Shaping a minibinder to the helical face of an HPt domain

A surface that mixes hydrocarbon with charge poses a double problem: a binder must cover the nonpolar side chains without stranding polar groups away from water. The target here, an HPt domain-containing protein from Flavobacteriaceae, presented such a surface, with leucine, valine and phenylalanine lying among lysines and acidic residues. All structures and binding effects described here were computed, and none was measured.

Target sequence: MKYSLDKLNELSGGDNEFNASVIETFLLETPEDLAKLQKSVSNKEFDLIYQFAHKIKPNADLLGIETVREHMLAMEGHARGDKDIDAINSLLKEAESELQNAFSEFKAYLR

Starting minibinder, 75 residues: SPESREEKLRALAEAVERLREKLRRAGSGEERRRLRRALSYAEALLTGAIRNPNVDLDVVSEAIESRVEAAEAAQ

Here is the predicted structure of the unmutated complex.
Amino acid sequence: MKYSLDKLNELSGGDNEFNASVIETFLLETPEDLAKLQKSVSNKEFDLIYQFAHKIKPNADLLGIETVREHMLAMEGHARGDKDIDAINSLLKEAESELQNAFSEFKAYLR
Amino acid sequence: SPESREEKLRALAEAVERLREKLRRAGSGEERRRLRRALSYAEALLTGAIRNPNVDLDVVSEAIESRVEAAEAAQ
Repeated sequence: MKYSLDKLNELSGGDNEFNASVIETFLLETPEDLAKLQKSVSNKEFDLIYQFAHKIKPNADLLGIETVREHMLAMEGHARGDKDIDAINSLLKEAESELQNAFSEFKAYLR
Repeated sequence: SPESREEKLRALAEAVERLREKLRRAGSGEERRRLRRALSYAEALLTGAIRNPNVDLDVVSEAIESRVEAAEAAQ
């Protein structure tokens, strides 16, 4: 799998059942959080952009989805700083692509 | 530091308790399902952090606290 589980394994002590539950939570929650983030960006609701980027970021970090972690962090910065909506849109497009790949890979991992 | 880690773990336990309280007061079935999932996830992360002292608590803290924030914003 493209994504490293080193951080998750440090947390779980290598417990496969624990790891699966964390991955299942990611797969259940993140599509909805991403949809809310997309809507917030579309509406230029910067406090909500921050909120949903902030929620997605630690799950991406824990699961080794490094590009998404970095893009969420950058979106947080723009949302509370310069409010550069074009930069936010560009970061969102890239994060969407990586998240779709992560959803596919983690679903296969759980099989 | 052990004191810093202990303080962080205590704050996380309090955050988990806030999720439990919200679940006890939840009215709708959809809200209860969301809170139950959030609580189960937060409890798992806290348990892992307690059992594995080398874990980076910043990641765990952000994961738990973001769920508390989301639950509070939904009110």

The binder met the target with its second and third helices and the intervening loop. Each mutant was made from the best design so far, called the incumbent, and compared with it. Residues below belong to the binder unless assigned to the target.

The first mutant combined Leu45Ile with Ser66Pro, and the modelled interface deteriorated. Ile45 still lay against target Leu11, and Pro66 touched target His54 as well as Lys55. However, Val59 lost target Asp61, while Glu62 and Ala63 lost target Pro58. Proline lacks the backbone NH that a helix uses for hydrogen bonding, so it may have distorted helix 3.

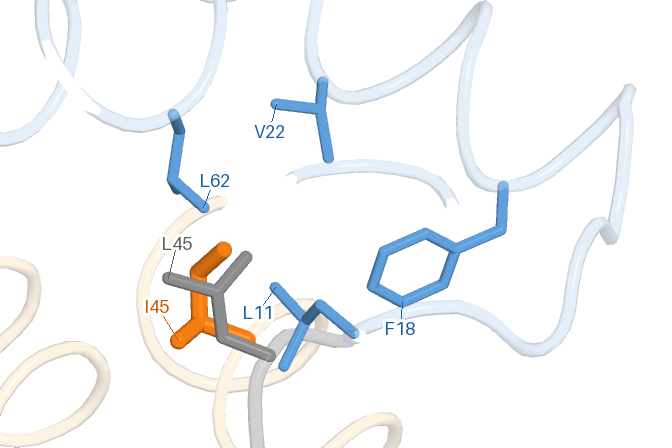
Leu45Ile is shown with target Leu11, Phe18, Val22 and Leu62, with the old side chain gray, the new one orange and target residues blue. Only one of the repeated predictions is pictured each time, with dashes for its possible hydrogen bonds; the discussion ignores those that don't recur across predictions.

With Arg37Asn, Tyr41Ala and Leu45Tyr, the modelled interface also deteriorated. Tyr41 had covered target Val22 and Thr25 and hydrogen-bonded to target Asn59, whereas alanine only grazed that threonine. Tyr45 took over the hydrogen bond and reached target Leu62, Asn37 kept target Leu28, and Arg34 gained a salt bridge to target Glu32. These contacts apparently could not replace the ring at position 41.

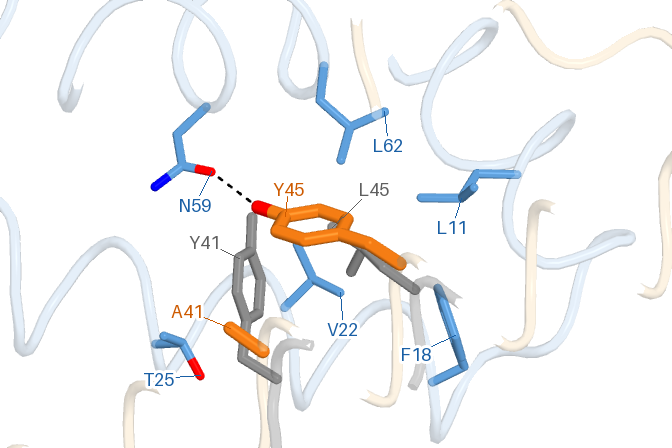
Leu45Tyr and Tyr41Ala appear with target Leu11, Val22, Thr25, Asn59 and Leu62.

Pairing Arg37His with Ser66Gln made the modelled interface deteriorate. Histidine gave up most of arginine's contact with target Leu28. Glutamine kept target Lys55, reached target Pro58 and hydrogen-bonded to the backbone of target His54. Added contacts thus did not guarantee a gain, perhaps because immobilizing a flexible polar side chain has its own cost.

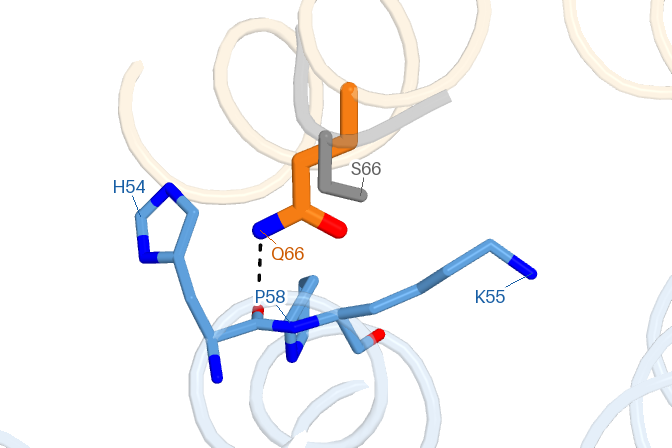
Ser66Gln is drawn beside target His54, Lys55 and Pro58.

Val60Thr, Glu62Ser and Ala73Gly came next, all in helix 3, and the modelled interface deteriorated sharply. The binder could not be placed reliably, leaving its new contacts unknown. Val60 and Ala73 had been marginal contacts, but Glu62 had formed a salt bridge with target Lys57. Losing that charge was a plausible cause, although glycine could also have loosened the helix.

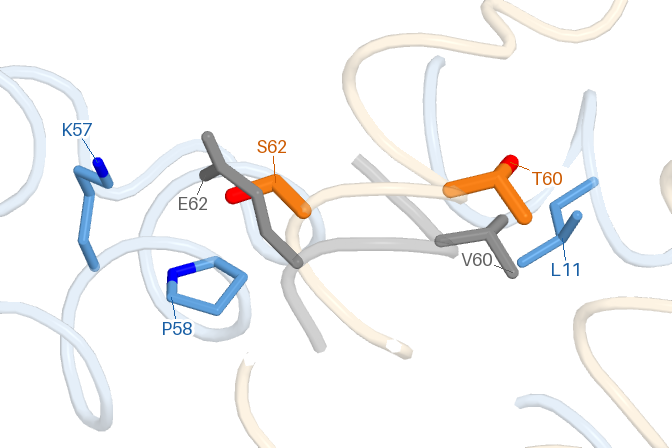
Glu62Ser and Val60Thr are shown with target Leu11, Lys57 and Pro58.

In the mutant carrying Val55Gly, Glu62Val and Ser66Met, the modelled interface deteriorated greatly, and no dependable arrangement emerged. Val55, in the loop, had rested on target Glu10 and Leu11. Glycine offered no side chain for that role, and Val62 no charge for target Lys57. Either loss might have mattered, as might the added bulk at position 66.

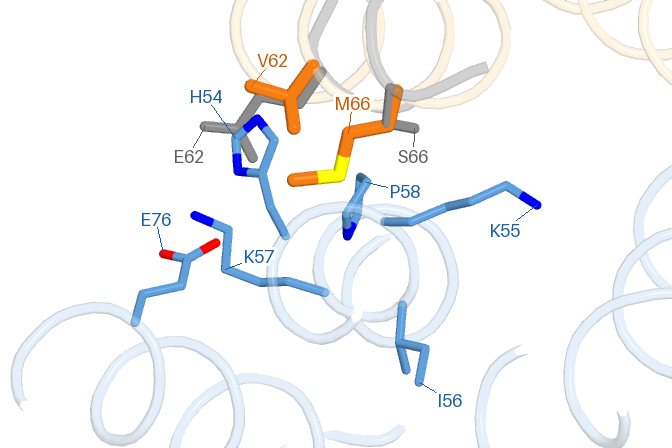
Ser66Met and Glu62Val are overlaid on the incumbent's pose near target His54, Lys55, Lys57 and Pro58.

Val55Glu together with Glu62Met caused a large deterioration of the modelled interface, leaving the binder's position uncertain. In the incumbent's geometry, these edits would put a carboxylate beside target Glu10 and Leu11 while removing one beside target Lys57. Net charge was unchanged, but its new location probably suited the target poorly.

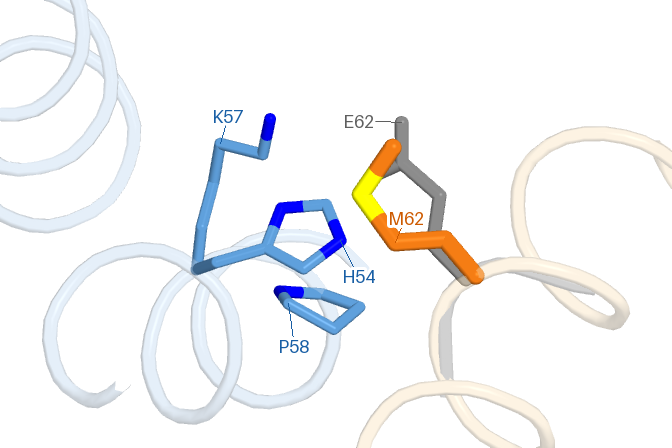
Glu62Met is superimposed on the incumbent's pose beside target His54, Lys57 and Pro58.

When Leu45Val was combined with Asn52Leu, the modelled interface deteriorated severely, and the complex had no trustworthy geometry. Asn52 had linked the loop to the backbone of target Leu11 by a hydrogen bond, which a leucine side chain cannot make. Shortening Leu45 may have further loosened the hold on that same target residue.

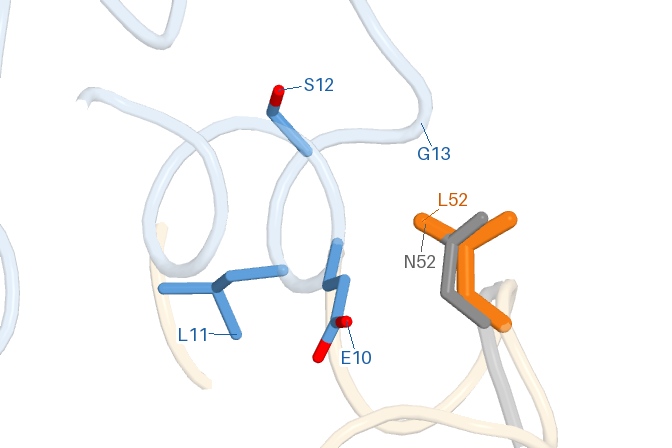
Asn52Leu appears beside target Glu10, Leu11, Ser12 and Gly13.

The edits Leu45Glu, Ala49Gln and Asn52Val likewise made the modelled interface deteriorate greatly. No reliable placement was found, but all three original residues had bordered target Leu11. A likely difficulty was reversed chemistry: polar groups would now face the leucine's hydrocarbon, while valine would replace the hydrogen-bonding partner of its backbone.

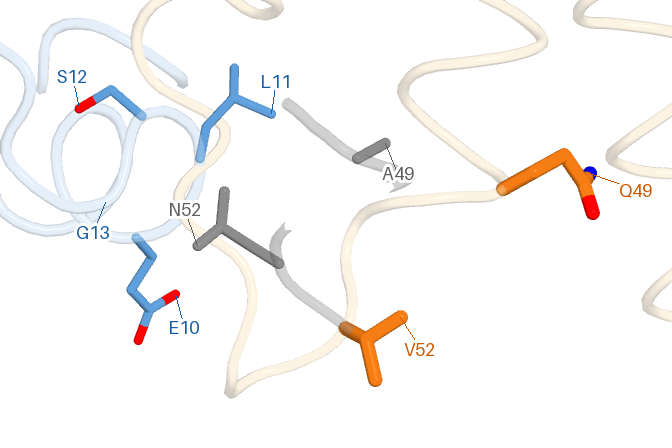
Asn52Val and Ala49Gln are laid onto the incumbent's pose near target Glu10, Leu11, Ser12 and Gly13.

After Glu62Arg, Arg67Leu and Ala73Phe, the modelled interface deteriorated steeply, and the binding mode was unresolved. Arg62 would present a positive charge to target Lys57, the former partner of Glu62. Leu67 could reproduce neither arginine's salt bridge to target Glu29 nor its hydrogen bond to target Asn59. Lost charge complementarity was the simplest interpretation.

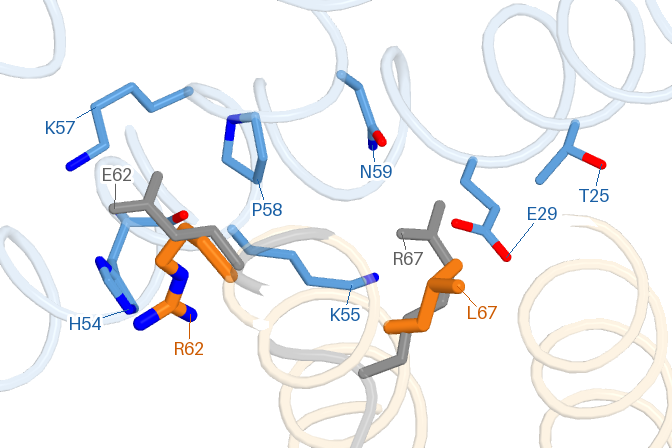
Glu62Arg and Arg67Leu are overlaid on the incumbent's pose with target Glu29, Lys57 and Asn59.

Val59Phe, Val60Phe and Ala63Thr enlarged three side chains on helix 3, and the modelled interface deteriorated sharply. Val59 had fitted against target Asp61 and Leu62, and Ala63 against target Pro58. The larger groups may have held the helix away from this surface, though the mutant's placement was too uncertain to show it.

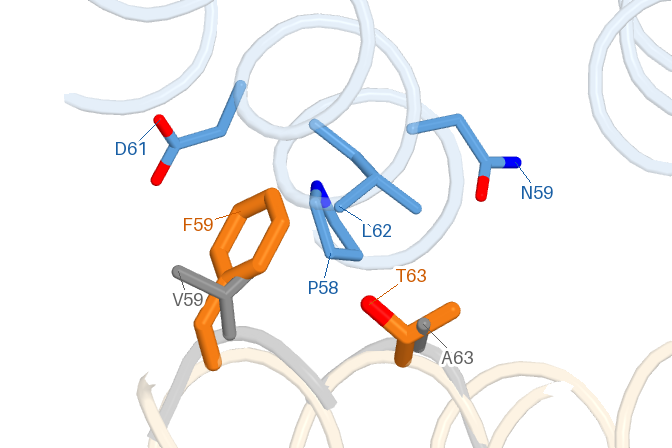
Val59Phe and Ala63Thr are superimposed on the incumbent's pose near target Pro58, Asn59, Asp61 and Leu62.

With Arg37Leu, Leu45Trp and Ala63Phe, the modelled interface deteriorated greatly, again without a credible orientation. The original residues had touched target Leu28, Leu11 and Pro58, respectively. Since these partners were all nonpolar, the size of the new aromatic rings was a likelier obstacle than their hydrophobicity.

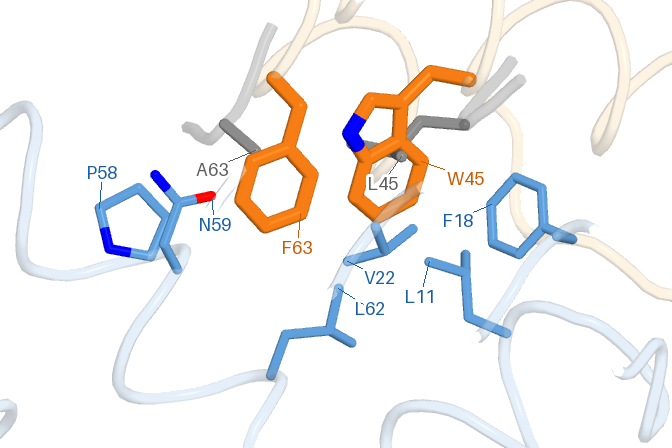
Leu45Trp and Ala63Phe are drawn with target Leu11, Phe18, Pro58 and Leu62.

Arg37Gln was then paired with Ala44Leu, and the modelled interface improved greatly. On helix 2, Gln37 preserved the contact with target Leu28. Where alanine had touched only target Phe18, Leu44 also reached target Ser21, although neighboring Leu45 lost target Leu11. Fuller coverage around the phenylalanine plausibly explained the gain, but neither edit was tested alone. Both were carried forward in the new incumbent.

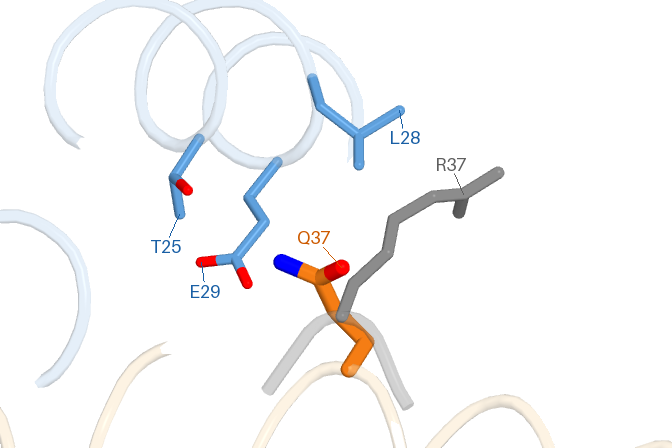
Arg37Gln is shown with target Thr25, Leu28 and Glu29.

On this background, Tyr41Glu, Ala49Gln and Glu62Met made the modelled interface deteriorate severely. Glu41 touched target Phe18 and hydrogen-bonded to target Ser21 and Thr25, but abandoned tyrosine's contacts with target Val22 and Asn59. Met62 lay against target Lys57 and Pro58 without a salt bridge, and Gln49 remained peripheral. Asn52 also lost its hydrogen bond and Ala63 its contact with target Pro58, suggesting that the binder had shifted.

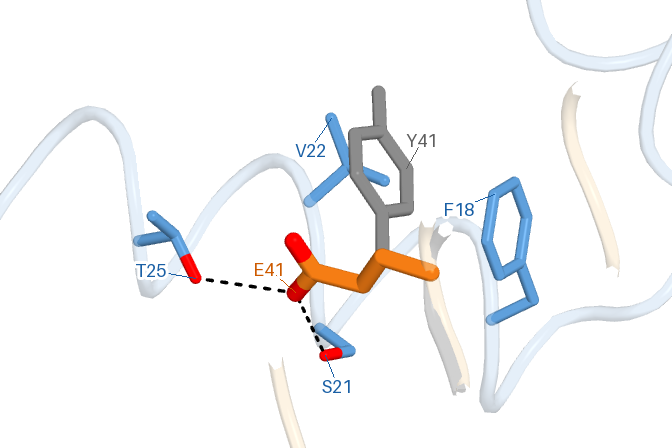
Tyr41Glu appears with target Phe18, Ser21, Val22 and Thr25, with the incumbent laid onto the mutant's pose.

The combination of Val55Ala, Val60Asn and Ala63Arg produced a large deterioration of the modelled interface, with no convincing placement. In the incumbent, both valines pressed on target Leu11. Trimming one and making the other polar probably weakened that packing, while arginine may not have fitted where alanine met target Pro58.

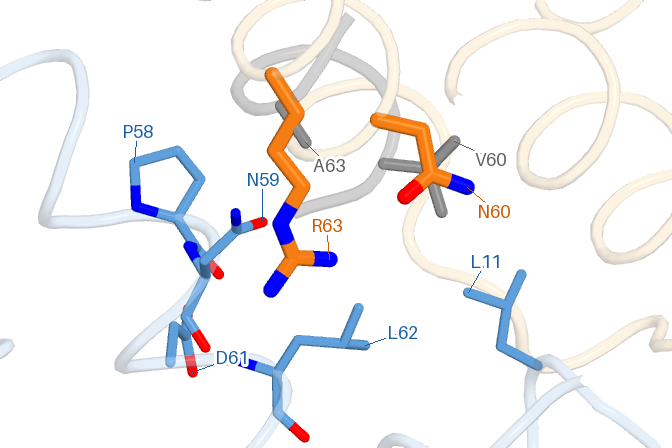
Ala63Arg and Val60Asn are overlaid on the incumbent's pose near target Leu11, Pro58, Asp61 and Leu62.

With Val59Thr, Ser66Ala and Ala70Glu, the modelled interface improved. Threonine, similar in shape to valine, retained target Pro58, Asp61 and Leu62 while adding a hydrogen bond to the aspartate. Ala66 touched target His54 and Lys55, where the incumbent's serine had touched only the histidine. Position 70, previously without a steady partner, formed a salt bridge to target Lys55, despite approaching the like charge of target Asp33. Adding polar partners without sacrificing packing may have been the advantage. All three edits passed into the new incumbent.

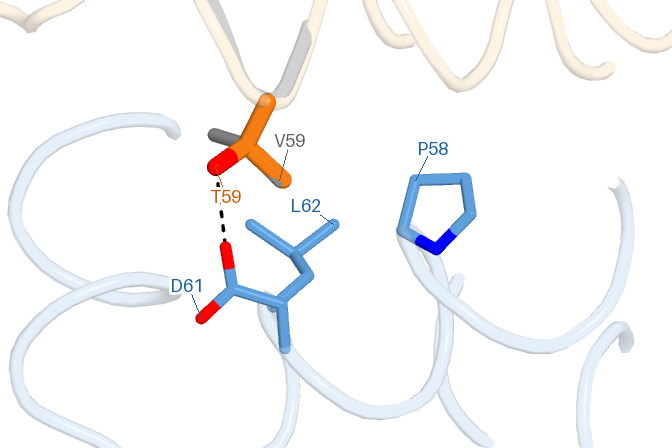
Val59Thr is drawn beside target Pro58, Asp61 and Leu62.

Leu44Gln, Ala49Gly and Ala66Glu followed, and the modelled interface deteriorated sharply. Gln44 hydrogen-bonded to target Ser21 but no longer covered target Phe18. Gly49 lost a faint contact with target Leu11, while Glu66 kept alanine's neighbors. Elsewhere, Asn52 switched from the backbone of target Leu11 to that of Ser12, Val55 left target Glu10, and Thr59 left target Pro58. The result was consistent with a need for hydrocarbon at position 44, although glycine might also have destabilized helix 2.

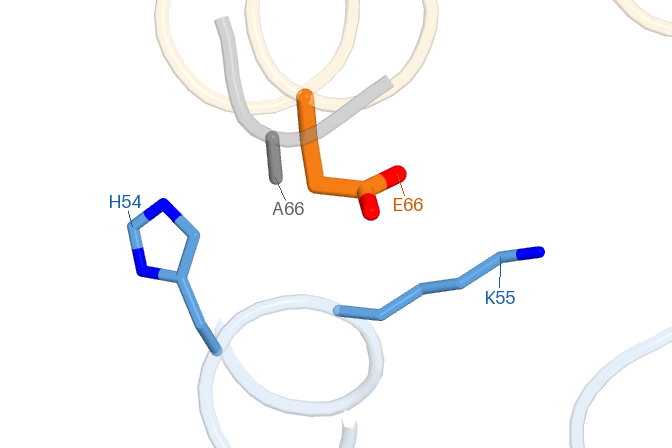
Ala66Glu is shown beside target His54 and Lys55.

The best design overall therefore carried Arg37Gln, Ala44Leu, Val59Thr, Ser66Ala and Ala70Glu. Its interface was predicted with confidence and had improved greatly over the starting model.

Final sequence: SPESREEKLRALAEAVERLREKLRRAGSGEERRRLRQALSYAELLLTGAIRNPNVDLDTVSEAIEARVEEAEAAQ

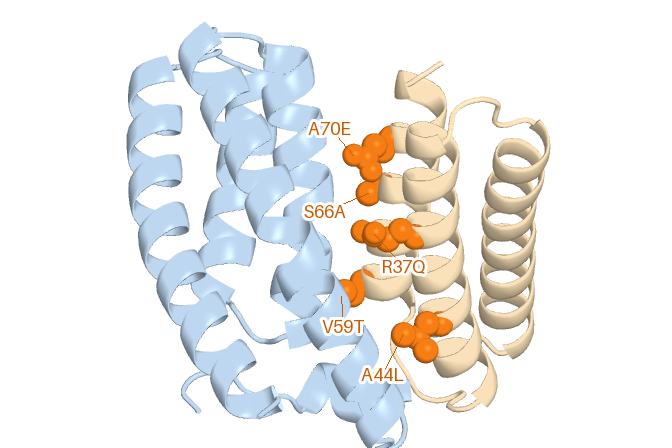
The whole final complex is shown with the target pale blue, the binder pale orange and side chains that differ from the start as orange spheres.

Because edits always came in groups, preferences at single positions remain inferences. On helix 2, the predictions favored tyrosine at 41, covering target Val22 and Thr25 and hydrogen-bonding to target Asn59, with leucine at 44 against target Phe18 and leucine at 45 against target Leu62. Around target Leu11, they favored compact nonpolar side chains at 55 and 60, and asparagine at 52 to engage the backbone.

On helix 3, they favored small residues at 63 and 66, facing target Pro58, His54 and Lys55, flanked by matched polar groups: Thr59 for target Asp61, Glu62 for target Lys57, Arg67 for target Glu29, Glu69 for target His54 and Glu70 for target Lys55. The changes to avoid, by the same predictions, were removing the ring at 41, the amide at 52 or the acid at 62, placing polar groups at 44, 45, 55 or 60, crowding 45, 59 or 63 with bulky side chains, and introducing proline or glycine into the contacting helices.